# Engineering a nanobody against a Vibrio DUF3024 protein

The target was a DUF3024 domain-containing protein from Vibrio.

Target sequence: MAFSEFECARYLKMMEQCVEAIRPPQAIRAQIDFVAEIDNQSLMLYELSSSFSRDGSTQRYPVAKITYVKTKKHWVLYGMRASGKWMKHSTHTLLELAIGTLQADPDSNFFG

Starting nanobody, numbered sequentially: EVQLVESGGGLVQAGGSLRLSCVASGIILSKLQMAWYRQPPGNERDWVATILGTRTFYADSVKGRFTVSRDNAKNTLYLQMNSLEPEDTATYYCWDQLRKIWGQGTLVTVSS

Here is the predicted structure of the unmutated complex.
Amino acid sequence: MAFSEFECARYLKMMEQCVEAIRPPQAIRAQIDFVAEIDNQSLMLYELSSSFSRDGSTQRYPVAKITYVKTKKHWVLYGMRASGKWMKHSTHTLLELAIGTLQADPDSNFFG
Amino acid sequence: EVQLVESGGGLVQAGGSLRLSCVASGIILSKLQMAWYRQPPGNERDWVATILGTRTFYADSVKGRFTVSRDNAKNTLYLQMNSLEPEDTATYYCWDQLRKIWGQGTLVTVSS
Repeated sequence: MAFSEFECARYLKMMEQCVEAIRPPQAIRAQIDFVAEIDNQSLMLYELSSSFSRDGSTQRYPVAKITYVKTKKHWVLYGMRASGKWMKHSTHTLLELAIGTLQADPDSNFFG
Repeated sequence: EVQLVESGGGLVQAGGSLRLSCVASGIILSKLQMAWYRQPPGNERDWVATILGTRTFYADSVKGRFTVSRDNAKNTLYLQMNSLEPEDTATYYCWDQLRKIWGQGTLVTVSS
């Protein structure tokens, strides 16, 4: 079941605040940046990176997602592994806690 | 007490090298993003280099001459500066993006 329109706006605003806290300096944002979006019941975080492809296109690399599990009434934070598979990191009763954990990156699980 | 302390600045001849250090106390350095900025005399603070996770980015004016690195075990951020030019004369600051904390600065003077 998808988030309501008001929930989407609220959650996206919270993720955009996280993005602003982790964004690189403006001088390099054409090379690397971050973007958040909502996909069904997940808040998605992507790294935007330019490649040396023939057209210089920007590629989107998944970094993390935070999924609401309605039956358990909690949020699950996942990181993207080098294998291309999502790995569960932690569960949280509040979205703010999941975002805080992602932003702090306590064991370099999301950004490095 | 939380602070960032830069060291390693000084007077050096053009063509010379310096290694700056930024040691954090009261916190663990952000594992996500740390940066170096510099403020030339009478000018605004300019971005120099960023380390984001394991990736590094440089201003065009220093690319190929400066190297940013991080030693998490020593809680220290480094800037190796080679082939220094008079235009590199500035006070150098480290920056913790997540916590929005500046260091106190270390002066680098490059003589011709």

All structures and outcomes below came from computer prediction, and none was measured at the bench.

## CDR2 and its neighbouring loops

The p.Leu52Ile candidate was predicted to bind neither better nor worse than the starting nanobody. In CDR2, Leu52 had rested against target Phe34, whereas isoleucine met target Ile32. One hydrophobic contact apparently substituted for another, and leucine was kept.

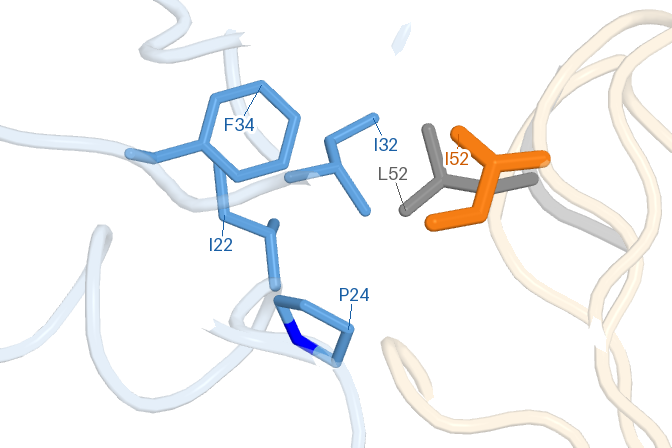
Binder p.Leu52Ile near target Ile32 and Phe34, with old side chains gray, new ones orange and target residues blue. Here and below, any dashes link polar atoms that lie close in one sampled model; the text counts only contacts that most of the models share.

For p.Gly53Tyr + p.Leu98Met, predicted affinity was lower than for the current lead. Gly53 in CDR2 had grazed target Phe111, and Leu98 in CDR3 had lain against target Gln103. The candidate had no reliable pose to explain the loss.

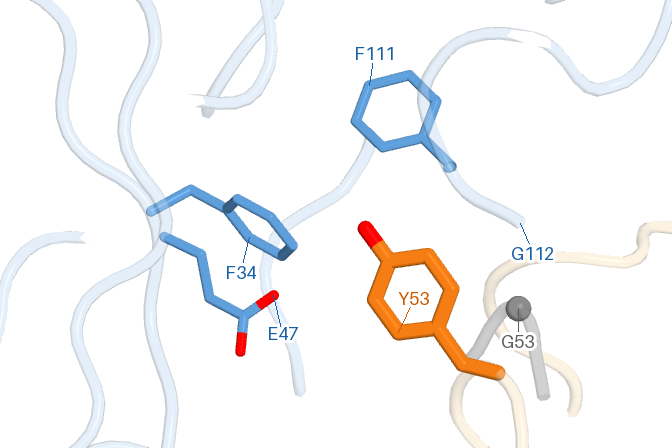
Binder p.Gly53Tyr near target Phe34 and Phe111.

The pair p.Leu32Phe + p.Arg55Leu was a predicted loss for binding. Leu32 in CDR1 had contacted target Ile22 and Phe111, while Arg55 in CDR2 formed a salt bridge with target Glu47. Crowding or the missing charge could have been responsible, but the pose was uncertain.

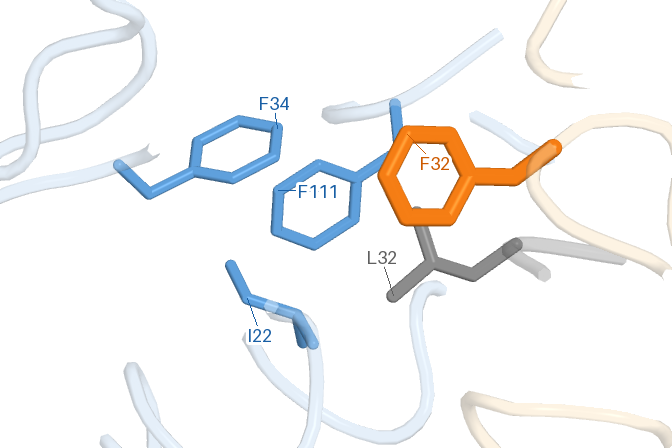
Binder p.Leu32Phe beside target Ile22, Phe34 and Phe111.

The p.Leu32Pro + p.Gly53Tyr candidate was modelled as a far better binder and became the current lead. Proline only brushed the target, while Tyr53 packed against target Ile22, Asp105 and Phe111 and hydrogen-bonded to the Gln103 backbone. Binder Lys31 gained a bond to the target Asp105 backbone, although Leu98 lost its packing. Because Tyr53 had also appeared in a losing pair, its value probably depended on context: the compact proline may have made room for the ring.

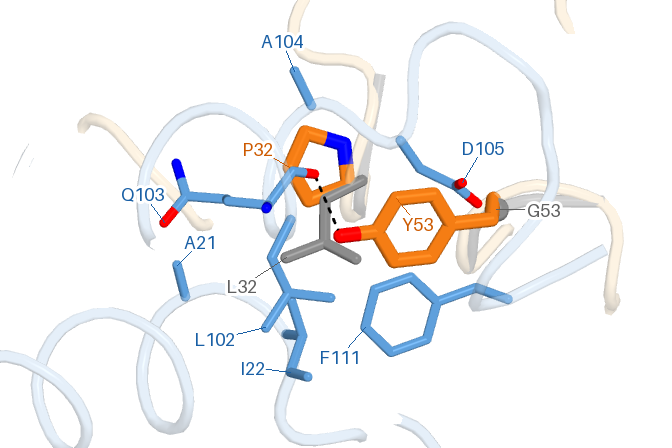
Binder p.Leu32Pro + p.Gly53Tyr near target Ile22, Gln103, Asp105 and Phe111, with the old binder overlaid on the new pose.

## The helix and loop contacts

With p.Lys31Arg + p.Leu98Met, predicted affinity rose, and both mutations were carried forward. Arg31 in CDR1 kept lysine's bonds to the backbone of target Ala104 and Asp105, adding a salt bridge to Asp105 and a hydrogen bond to Ser108. Met98 settled against target Ala21, which leucine had only skimmed, and binder Lys100 paired with target Glu20. Neither mutation could be credited alone.

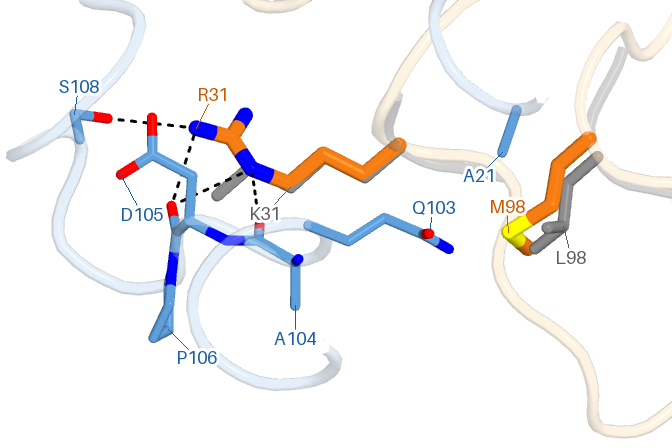
Binder p.Lys31Arg + p.Leu98Met near target Ala21, Asp105 and Ser108.

The combination p.Pro32Ile + p.Phe57Tyr was a large predicted setback. Binder Ile32 retained proline's contact with target Ile22 and added Gln103. In CDR2, Tyr57 covered target Ile28 and Ile32 just as phenylalanine had. These contacts did not explain the decline, although an altered loop shape or a hydroxyl in a nonpolar patch might have.

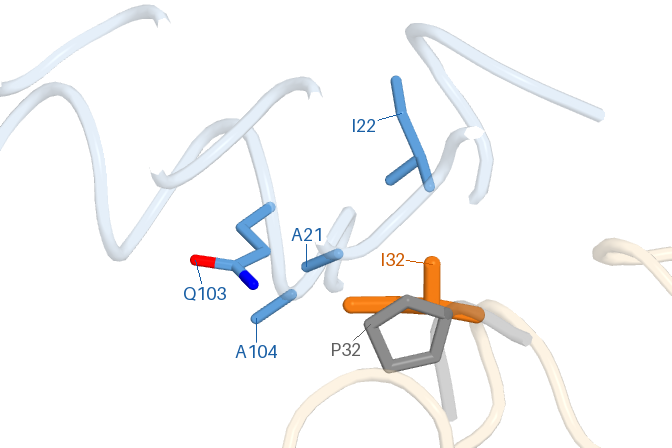
Binder p.Pro32Ile near target Ile22 and Gln103.

The p.Thr50Ser + p.Phe57Leu candidate looked far weaker than the current lead in the prediction and had no dependable pose. Binder Thr50 had sat on target Pro25, and Phe57 on target Ile28 and Ile32. Shrinking both CDR2 side chains plausibly left this hydrophobic surface poorly covered.

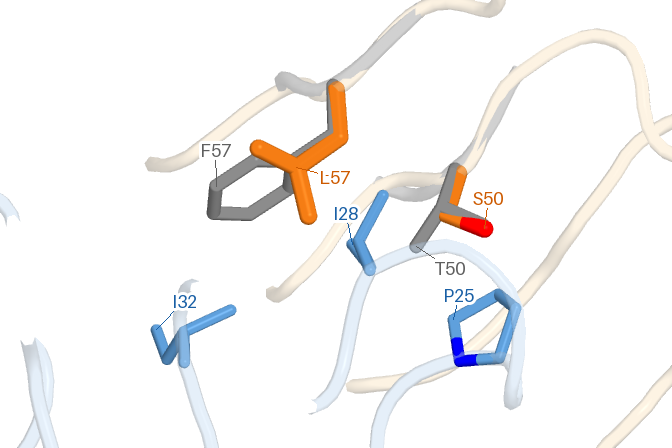
Binder p.Thr50Ser + p.Phe57Leu overlaid on the earlier pose, near target Pro25, Ile28 and Ile32.

Computed affinity for p.Tyr53Gly + p.Gln97Arg was much lower. Glycine removed the ring that had spanned target Ile22, Gln103, Asp105 and Phe111. In CDR3, arginine replaced a glutamine bonded to the target Glu20 backbone. Either change could have mattered, and the candidate could not be placed with confidence.

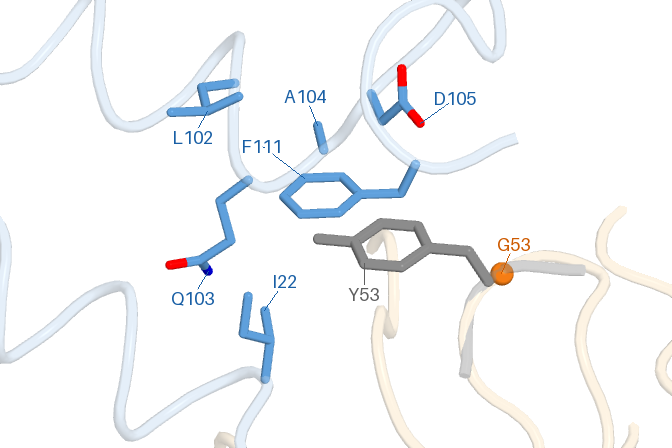
Binder p.Tyr53Gly overlaid on the earlier pose, near target Ile22, Asp105 and Phe111.

The pair p.Arg31Ser + p.Gln97Lys counted as a loss for predicted binding. Serine kept none of arginine's bonds around target Asp105. Lys97 formed a salt bridge with target Glu20, but binder Lys100 lost its own, and Met98 lost its packing on target Ala21. Lys97 also lay near target Arg29, where like charges may have repelled.

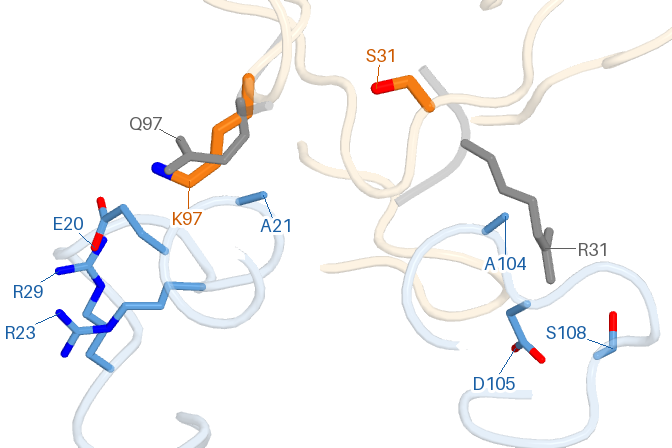
Binder p.Arg31Ser + p.Gln97Lys near target Glu20, Arg29 and Asp105.

## The surface around target Ile22 and Phe34

The p.Leu52Val + p.Lys100Tyr candidate was expected to be a far poorer binder. Valine shortened a side chain that had reached target Ile22 and Phe34, while tyrosine removed the CDR3 charge paired with target Glu20. No trustworthy pose emerged to distinguish these effects.

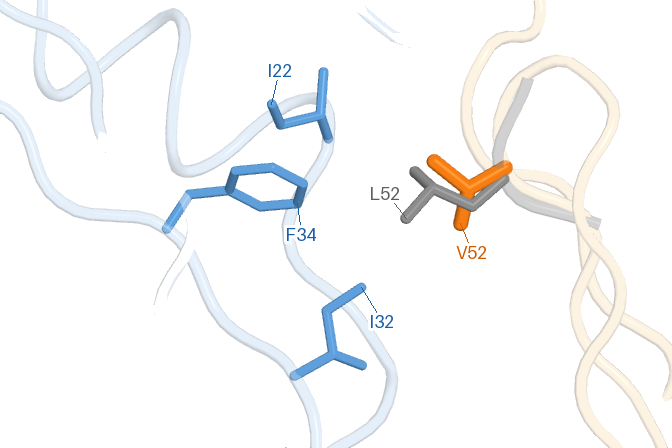
Binder p.Leu52Val overlaid on the earlier pose, near target Ile22, Ile32 and Phe34.

For p.Leu52Trp alone, predicted affinity fell sharply. Tryptophan kept leucine's contact with target Phe34, reached Phe111 and bonded to the Ile22 backbone. However, binder Tyr53 lost target Ile22, Phe57 lost target Ile32, and Arg31 lost its salt bridge. The bulky ring seemed to make its contacts at its neighbours' expense.

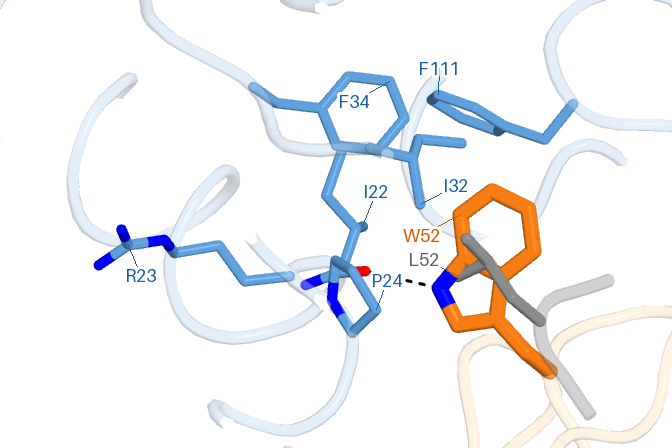
Binder p.Leu52Trp among target Ile22, Phe34 and Phe111.

The combination p.Arg31Gln + p.Pro32Tyr was a major loss for modelled binding. Binder Gln31 only grazed target Ser108, while Tyr32 extended beyond proline's contact with target Ile22 to Phe34 and Phe111. The pose shifted, separating binder Thr50 from target Pro25 and Leu52 from target Phe34. Added bulk may again have displaced useful packing.

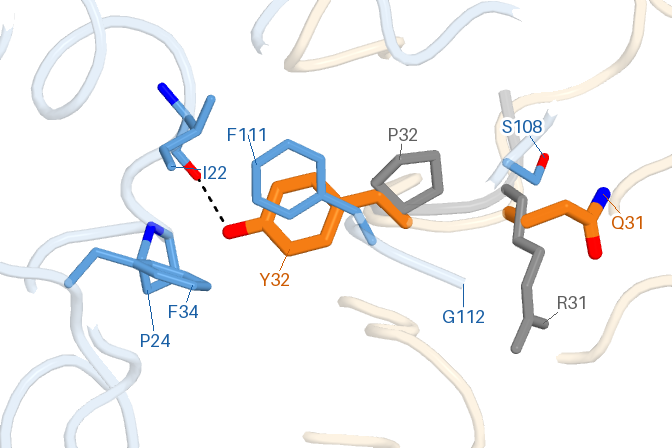
Binder p.Arg31Gln + p.Pro32Tyr near target Ile22, Phe34 and Phe111, with the old binder overlaid on the new pose.

The p.Gln33Phe + p.Gln97Asn candidate was predicted to bind much less well. In CDR1, Phe33 gave up glutamine's bond to the target Arg23 backbone and packed on Phe34. Asn97 bonded to the backbone of target Ile22 instead of Glu20. The binder moved, and Arg31 lost its bonds to target Ala104 and Asp105, suggesting that the original glutamines had helped set the orientation.

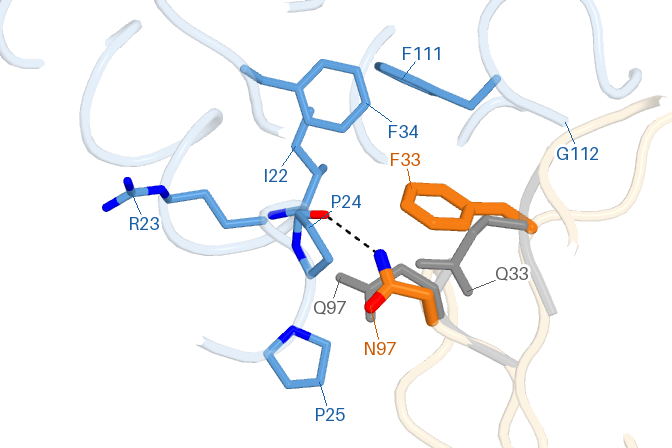
Binder p.Gln33Phe + p.Gln97Asn near target Ile22, Arg23 and Phe34, with the old binder overlaid on the new pose.

Predicted affinity was higher for p.Gln33Thr, which became the current lead. In place of glutamine's bond to the target Arg23 backbone, threonine both bonded to the Ile22 backbone and packed against that residue. Binder Leu52 also gained target Pro24. A short side chain offering a hydroxyl and a methyl group appeared to suit this partly polar site.

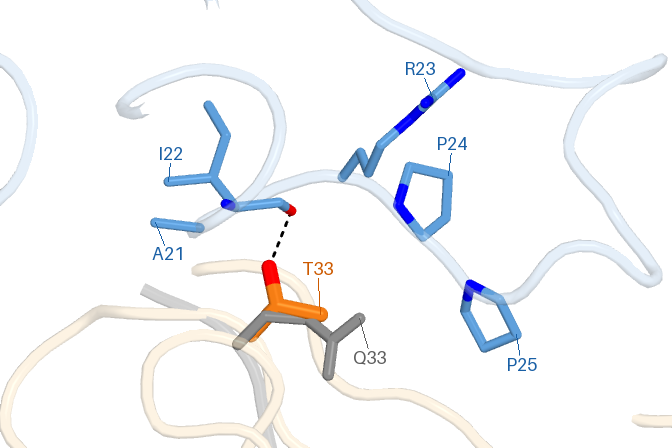
Binder p.Gln33Thr beside target Ile22, Arg23 and Pro24.

## The Asp105, Glu20 and Pro25 patches on the target

The pair p.Tyr53Ile + p.Met98Lys was a large predicted loss for binding. Of tyrosine's target partners, isoleucine retained only Phe111. Lys98 packed on target Ala21 and Gln103 but lacked the backbone-to-backbone bond that Met98 had made with Ala21. Both changes removed hydrogen bonds, so both may have contributed.

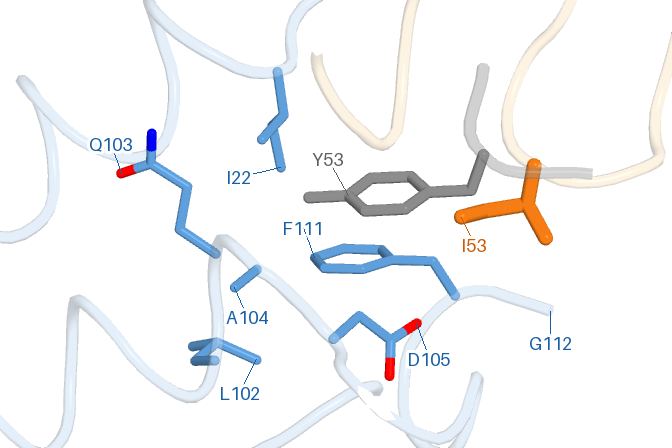
Binder p.Tyr53Ile near target Ile22, Gln103 and Phe111.

The p.Arg31Glu + p.Lys100Ala candidate was modelled as about equal to the current lead and was not adopted. Arg31 had bonded to target Asp105 and Ser108, and Lys100 had paired with target Glu20. Neither replacement made a lasting contact. These polar interactions therefore seemed dispensable in this background, perhaps because water competed for them.

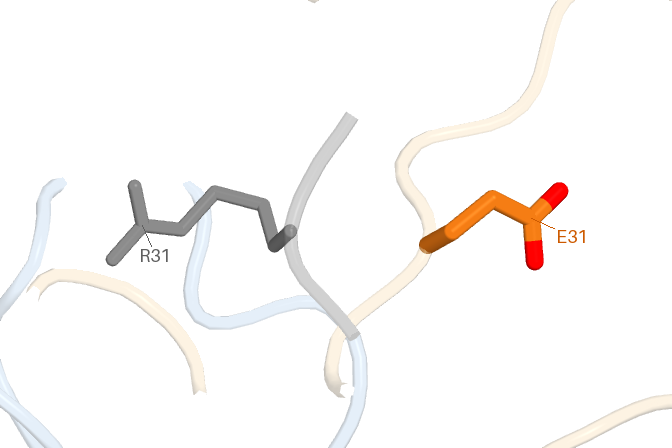
Binder p.Arg31Glu, with the old binder overlaid on the new pose and no target residue close enough to draw.

With p.Tyr53Lys, computed affinity was far lower. Lysine formed a salt bridge with target Asp105 and touched Phe111 and Gly112, but lost tyrosine's packing on Ile22 and its bond to the Gln103 backbone. This single mutation suggested that the ring and hydroxyl were worth more than a complementary charge.

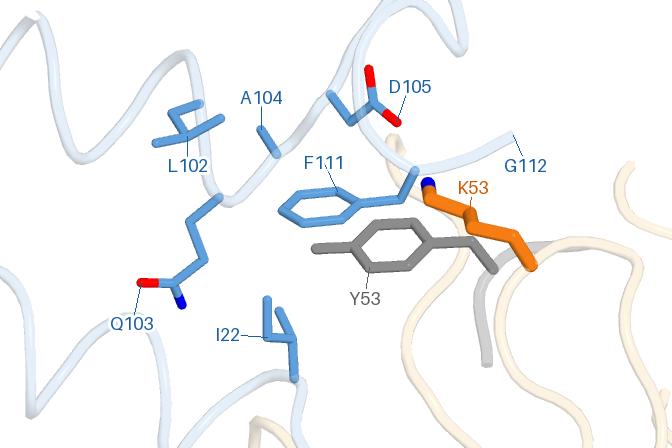
Binder p.Tyr53Lys near target Ile22, Asp105 and Phe111.

The combination p.Thr50Met + p.Leu52Tyr was a severe loss for predicted binding. Binder Thr50 had fitted against target Pro25, and Leu52 against target Pro24 and Phe34. Enlarging both may have overfilled the space, although no credible pose confirmed this.

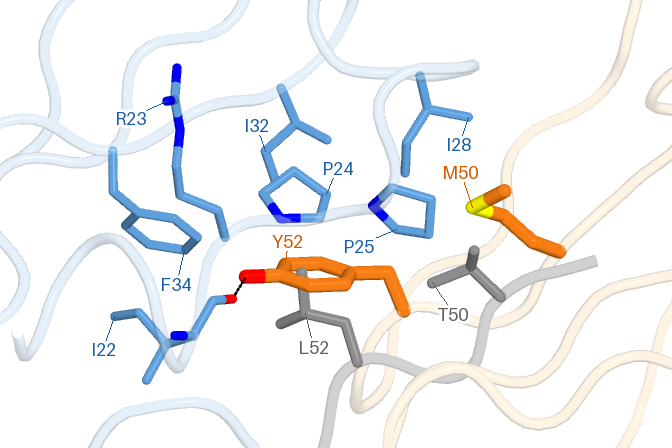
Binder p.Thr50Met + p.Leu52Tyr near target Pro24, Pro25 and Phe34.

## The interface as a whole

The best design carried p.Lys31Arg + p.Leu32Pro + p.Gln33Thr + p.Gly53Tyr + p.Leu98Met. It had a confidently modelled interface and was predicted to bind far better than the starting nanobody.

Final sequence: EVQLVESGGGLVQAGGSLRLSCVASGIILSRPTMAWYRQPPGNERDWVATILYTRTFYADSVKGRFTVSRDNAKNTLYLQMNSLEPEDTATYYCWDQMRKIWGQGTLVTVSS

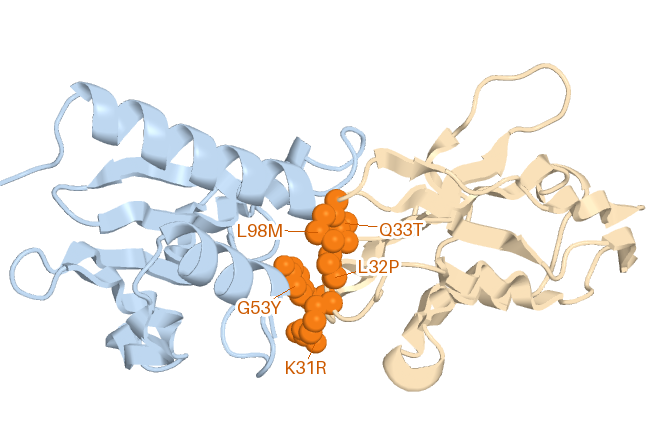
The final complex, with the target pale blue, the binder pale orange and side chains that differ from the start shown as orange spheres.

The predictions favored close packing around target Ile22, reinforced by hydrogen bonds to the target's backbone. On the binder, this meant tyrosine at 53, a small hydroxyl-bearing residue at 33 and a medium aliphatic residue at 52. Proline at 32 accompanied the largest gain, while Gln97 and Met98 held the backbone of target Glu20 and Ala21. Binder Thr50, Phe57 and framework Trp47 covered the nonpolar patch of target Pro25, Ala27, Ile28 and Ile32. Trp47 was never varied, and Arg55, paired with target Glu47, was never tested alone. The positive charges at binder positions 31 and 100 appeared optional.

The predictions disfavored tryptophan at binder position 52 and lysine at 53. With less certainty, because the mutations came in pairs, they also argued against aromatic rings at 32 or 33, positive charge at 97 and changes at 50 or 57. New contacts tended not to pay when they disturbed those already in place.